The target was CdiI from Paenibacillus, an immunity protein against a ribonuclease toxin.

Target sequence: MLSQITDKKTQQELMERFFWFIGDGYFLDALHAYKKGEGFGIESIACLFHDEFQPWEETYFGNSGVAYIEEQDPYEESLMFVMNYQEFYRHLQQNSDKYLIKFPQKKIEVEECLNAYREKFNINDLSKE

Its site combined strands and loops with a few helical residues, and mixed hydrophobic side chains with many acidic ones. A 63-residue minibinder faced it mainly through its second helix.

Starting binder: MTPEEGLRRAEELERFYEERIRTSENGEEAGKYHSKLFVLRLILKEYLRTGNPRLLAYFARPF

The predicted pose of the binder on its target:
């Protein structure tokens, strides 16, 4: 069973937990997946696009967007937080900024991934505002 | 697909994804198969709980 998270604090914690799990080691790998509209997972948490699911599946959240999903113990509900592509882009930008503080030599690769994501999903770059 | 065939296929998919993760040459590929394995387990869990035969269609996917 799934529990859709509506509490803002819990939503924030779930997405922070996801990026914490992927860490510095998988961050670029995740960006390369997301720029193509493909999901990425690690351990008991994943960030997945809508086209992974069909309408008869309990995990289906519509024909647009992205979700963090965290698997709980077998008898507990899994947690789900659904975002639009613009919201997810903000999270990618934030975590890219953190990543580039540590690995400034990766700037071109990160920017190429973010640009590809914006082009794929028609995203305005609002980081300057 | 029968329930028995579906569950056998789910097991085959799980083993395939686990093998791809273990033998992956890069993190992007590993993460892709982690996400596929994650979804497979979600769908299997739902199927075992509900018995909804439409969920068996998921297990017919190619490797």

All structures and binding effects described here were model predictions and should not be taken as experimental results. Each candidate was compared with the parent, meaning the best design up to that point. Residues belong to the binder unless marked as the target's.

## Candidate 1: E28L

Under E28L, interaction with the target was predicted to be favoured. The glutamate, on helix 2, had formed a salt bridge with target K36 but also lay against the acidic target D29. Leucine gave up the bridge, kept the backbone hydrogen bond to target D29, and extended its packing from target D29 and H32 to A33. This patch seemed to reward nonpolar contact more than charge, and E28L became the parent.

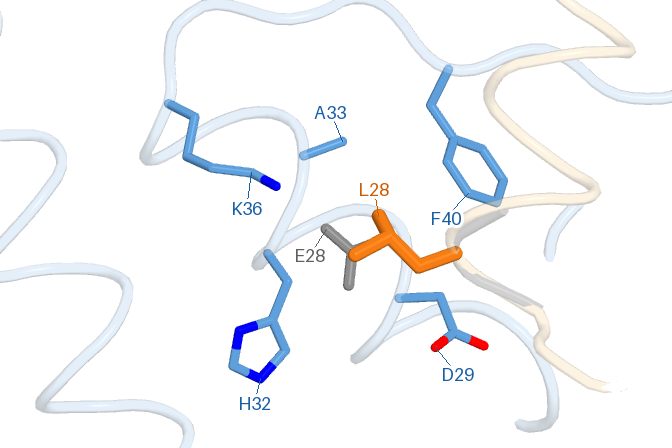
E28L beside target D29, H32, A33 and K36, with the old side chain gray, the new one orange and target residues blue. Here and below, any dashes link polar atoms that lie close in one sampled model; the description keeps to bonds found in a majority of the models.

## Candidate 2: K36R

In this model, K36R appeared to leave the binder no better or worse at binding. Neither lysine nor arginine made a lasting contact with the target from this helix 2 position, which probably explained the indifference. The parent stayed.

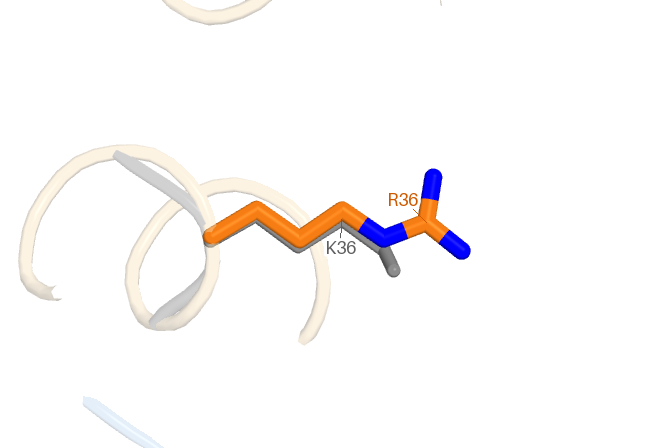
K36R, with no target residue near enough to be drawn.

## Candidate 3: E46K

Introduced into this binder, E46K was a large predicted setback. E46, late in helix 2, had rested against target E57 and E58 and hydrogen-bonded to the backbone of the latter. Lysine might seem the natural partner for those acids, yet the candidate had no reliably modelled binding position. The glutamate's fit perhaps mattered more than its charge.

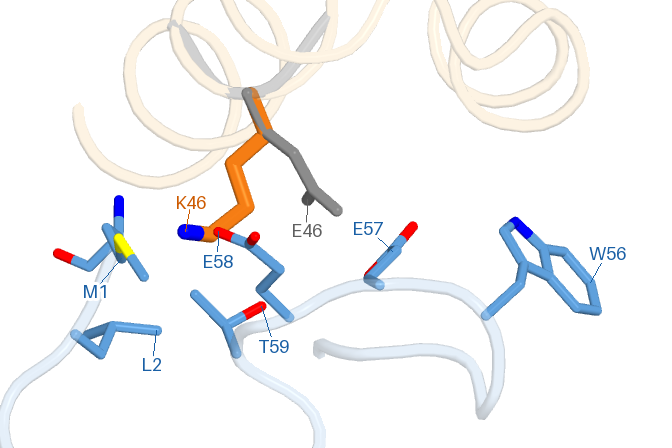
E46K laid onto the parent's pose, near target W56, E57 and E58.

## Candidate 4: S35E+L55I

Under S35E+L55I, predicted interaction was strongly disfavoured. S35 had sat against target F40, and L55, on helix 3, against target E57. The candidate could not be placed on the target with confidence. A long, charged side chain may have been crowded at position 35, but the two substitutions were not tested separately.

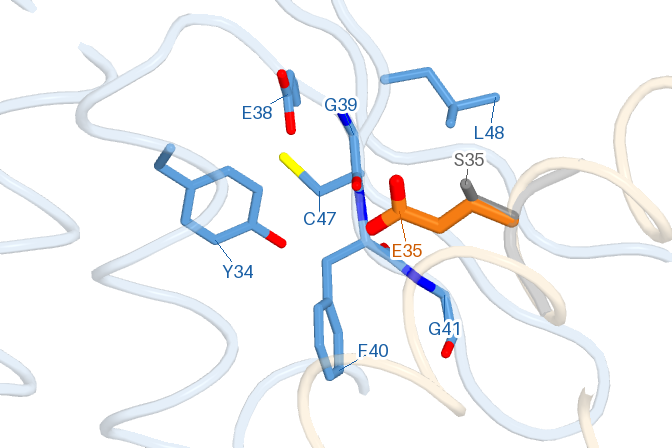
S35E laid onto the parent's pose, near target E38, G39, F40 and G41.

## Candidate 5: E46W

E46W appeared to leave the modelled binder worse at binding. Tryptophan packed against target M1, L2 and E58, but lost the hydrogen bond to the target's backbone, and the nearby salt bridge from R49 to target E58 also disappeared. The added surface apparently did not repay those polar losses.

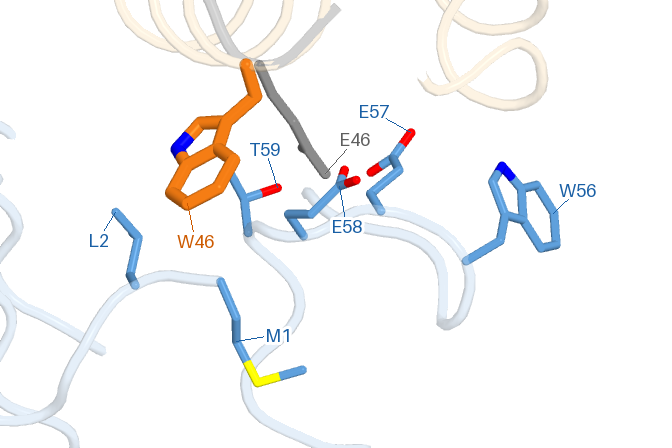
E46W among target M1, L2, E57 and E58.

## Candidate 6: F38Y

F38Y was a severe setback for predicted binding. F38, in the middle of helix 2, had nestled among target S44, I45, A46, L48, I69 and E71. With tyrosine, the modelled complex became uncertain, suggesting that this largely nonpolar pocket had no room or partner for an added hydroxyl.

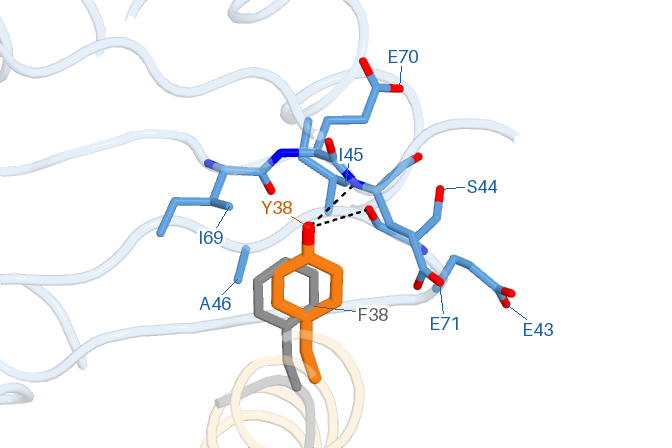
F38Y near target S44, I45, A46, I69 and E71.

## Candidate 7: F38N

Interaction was also predicted to be strongly disfavoured under F38N. No dependable binding arrangement emerged. Asparagine is smaller than phenylalanine, so bulk alone could not explain both results at this position, and the pocket more likely disliked polar groups.

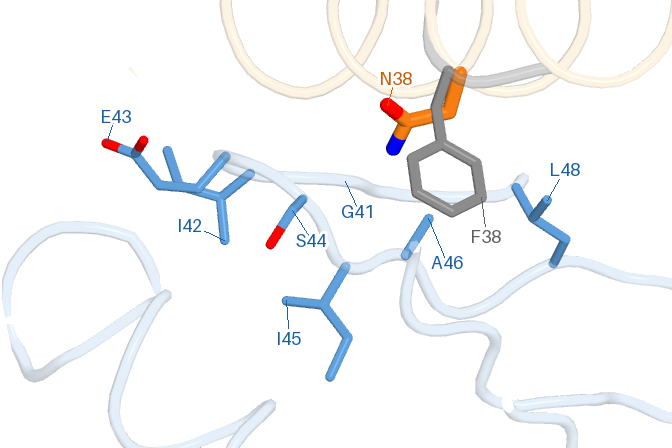
F38N laid onto the parent's pose, near target S44, I45, A46 and L48.

## Candidate 8: S35A+F38I

In this model, S35A+F38I appeared to make the binder better at binding. Alanine kept serine's contact with target F40, while isoleucine retained target S44, I45 and A46 but reached less widely than phenylalanine. L28 now touched target F40, and R41 took over the salt bridge to target E71 from K45. Compact nonpolar side chains may have let the helix settle better, though neither could be credited alone. Both were carried forward.

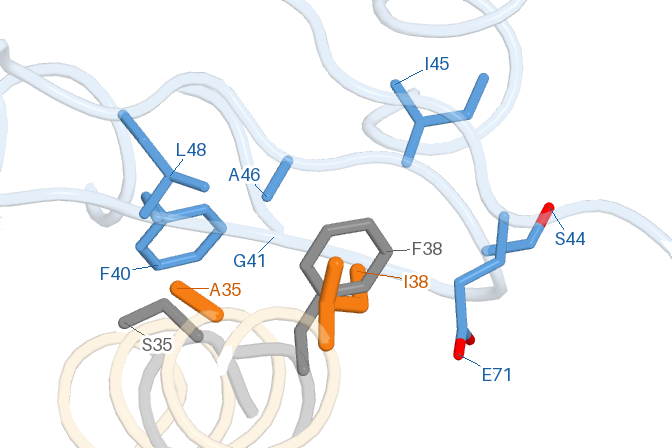
S35A+F38I beside target F40, S44, I45 and A46.

## Candidate 9: L42H

Introduced into the new parent, L42H was a predicted setback. Leucine, on helix 2, had packed against target T59 and I69. Histidine instead met target L2 and hydrogen-bonded to target S78, while K32 lost its salt bridge to target E38. The new hydrogen bond was seemingly too little compensation.

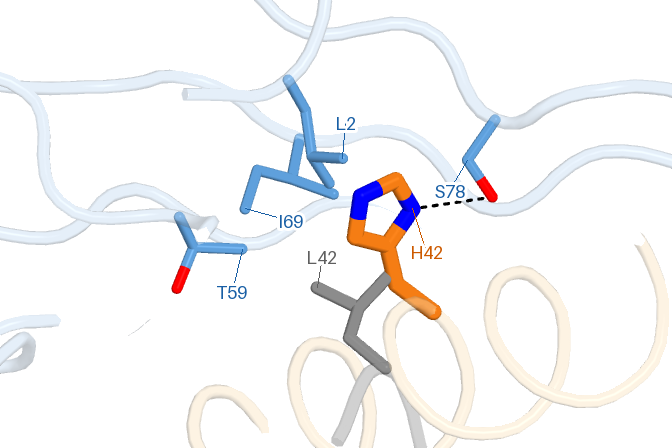
L42H among target L2, T59, I69 and S78.

## Candidate 10: I38L

Under I38L, predicted interaction was essentially unaffected. Leucine kept target S44 and I45 and exchanged target A46 for I69, although R41 lost its salt bridge. The pocket appeared to accept either aliphatic shape, and isoleucine was retained.

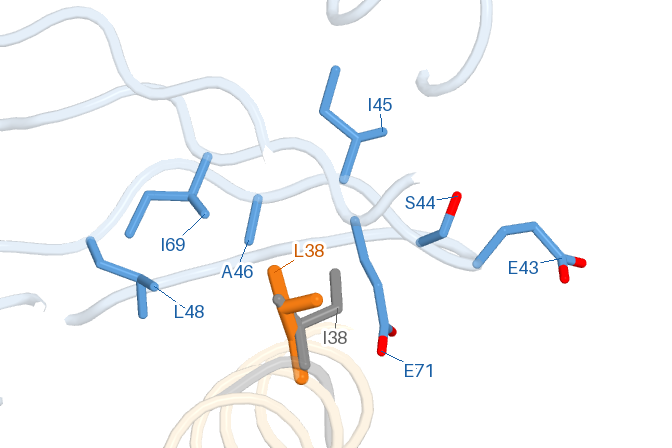
I38L near target S44, I45, A46 and I69.

## Candidate 11: V39F+E46D

V39F+E46D appeared to worsen modelled binding. Phenylalanine added target E52 to the valine's contacts with target L48 and F53. The shorter aspartate remained near the negative charge of target E58 but lost glutamate's packing and its bond to that backbone. Keeping the repulsion without the hydrogen bond was a plausible cost, although V39F may have contributed.

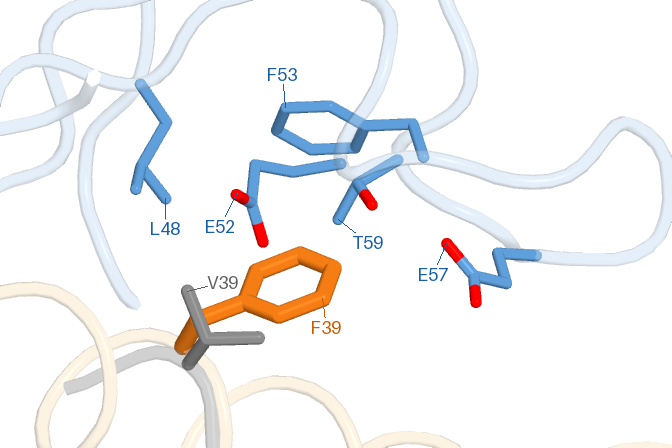
V39F near target L48, E52 and F53.

## Candidate 12: K32H+L42N

K32H+L42N was a setback for predicted binding. Histidine only grazed target G39 and F40, giving up lysine's salt bridge to target E38 along with its unfavourable closeness to target K36. Asparagine traded packing on target T59 and I69 for a hydrogen bond to target S78. Either loss could have been responsible.

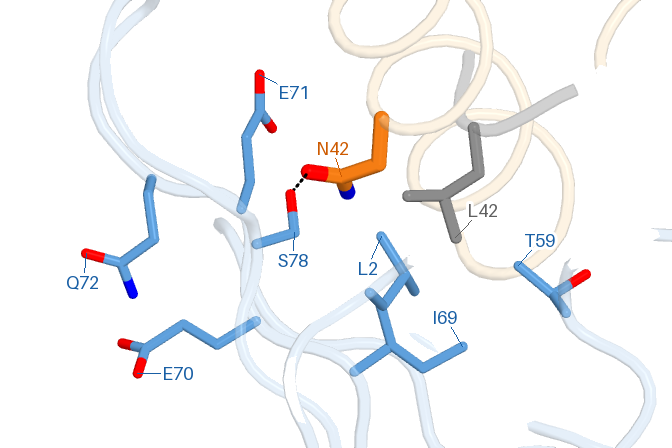
L42N near target T59, I69 and S78.

## Candidate 13: I43K

Under I43K, interaction was predicted to be favoured. Isoleucine, on helix 2, had simply leaned on target E57. Lysine formed a salt bridge with that residue, hydrogen-bonded to the backbone of target E52 and packed against target F53. Its long hydrocarbon stem and positive tip seemed well matched to an acidic loop containing an aromatic ring. I43K joined the parent.

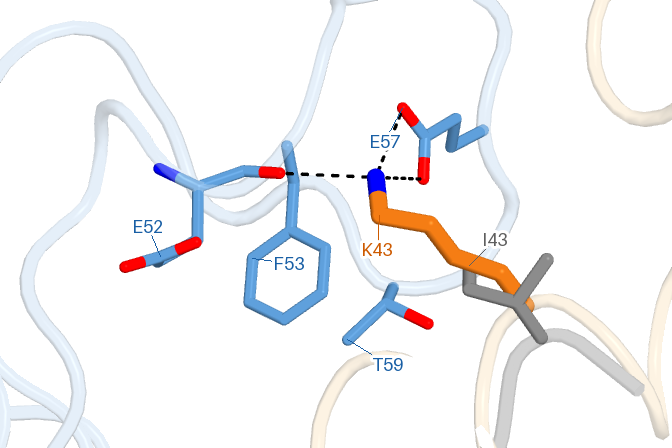
I43K beside target E52, F53 and E57.

## Candidate 14: L28Y+L42Q

In this model, L28Y+L42Q left binding about where it was. Tyrosine kept target D29, H32 and A33, lost target F40, and added hydrogen bonds to target K36 and E38. Glutamine exchanged packing on target F53 and I69 for a hydrogen bond to target S78. A gain may have offset a loss, or both changes may have been neutral. Neither was kept.

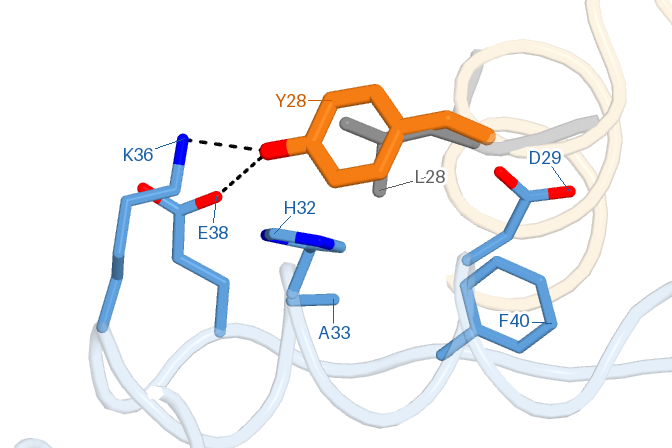
L28Y near target D29, H32, A33, K36 and E38.

## Candidate 15: R54L

Introduced on helix 3, R54L was a neutral change for predicted binding. Both side chains lay against target W56, suggesting that this contact needed some hydrocarbon surface but not arginine's charge. The parent stayed.

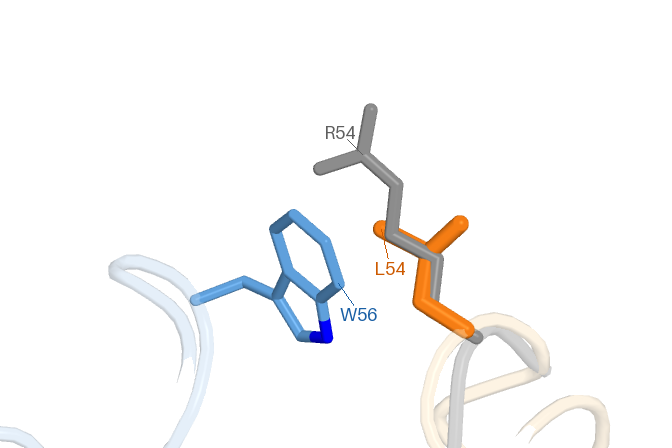
R54L beside target W56.

## Candidate 16: E46S

Under E46S, predicted interaction was disfavoured. Serine removed the like-charge pairing with target E57 and E58 and still hydrogen-bonded to target E58. However, it lost glutamate's bond to the backbone there and its packing on target E57. Reach and geometry again seemed to outweigh charge.

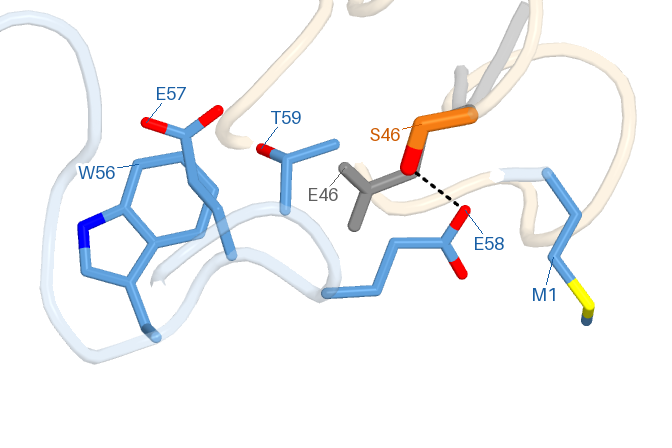
E46S near target E57 and E58.

## Candidate 17: A35S+E46K

A35S+E46K appeared to leave the modelled binder much worse at binding. Serine kept target F40 but lost alanine's contact with target G39. Lysine formed salt bridges with target E58 and E77, yet the hydrogen bond to the target's backbone vanished, as did packing by L42 on target I69 and L55 on target E57. The result agreed with E46K alone, though A35S may have added to it.

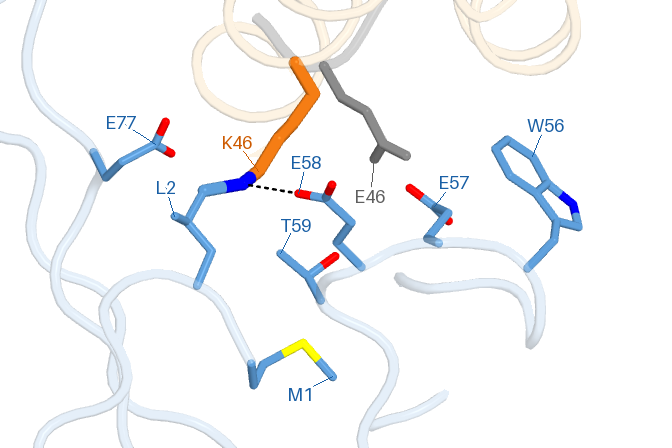
E46K near target L2, E58 and E77.

## Candidate 18: L28V+G31F

L28V+G31F was a large predicted setback. Valine reached only target D29, abandoning target H32, A33 and F40. Phenylalanine, early in helix 2, kept glycine's backbone hydrogen bond with target G41 and added packing on target Y26, F40 and I42, but contacts by A35, K43 and E46 thinned. The ring may have wedged the helix away, although the shorter valine could also have been responsible.

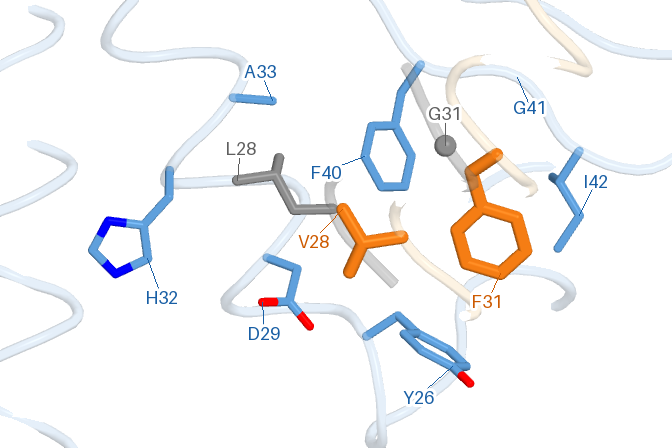
L28V+G31F among target Y26, D29, F40, G41 and I42.

## What the predictions favoured

The best design was candidate 13, carrying E28L+S35A+F38I+I43K. It was predicted to bind far better than the starting binder, with a confidently modelled interface.

Final binder: MTPEEGLRRAEELERFYEERIRTSENGLEAGKYHAKLIVLRLKLKEYLRTGNPRLLAYFARPF

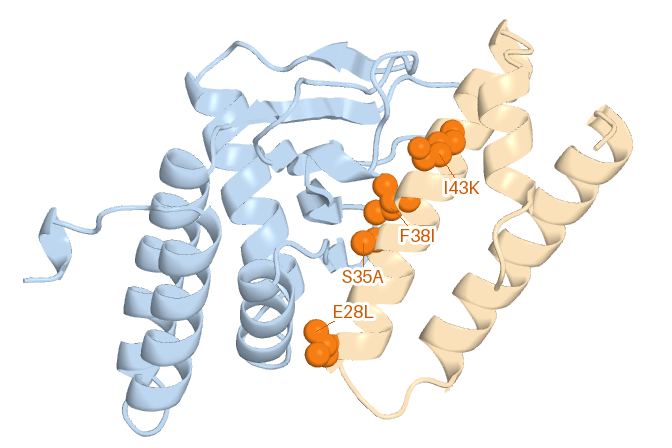
The final complex, with the target pale blue, the binder pale orange and side chains that differ from the start shown as orange spheres.

The predictions favoured a nonpolar face along helix 2: leucine at 28 against target H32, A33 and F40, isoleucine or leucine at 38 beside target I45, and leucine at 42 against target F53 and I69. Small residues at 31 and 35, and valine at 39, also belonged to the best design, though these positions were only varied in combination with others.

At the acidic loop, the model favoured lysine at 43 to pair with target E57, but glutamate at 46 to bond with the backbone of target E58. K32, R41 and R49 supplied further salt bridges, while positions 36 and 54 tolerated the changes tried.

The predictions argued against polar groups at 38, histidine at 42 and every tested replacement of E46, especially lysine. An acidic surface did not reward positive charge everywhere, and new contacts did not reliably make up for those they displaced.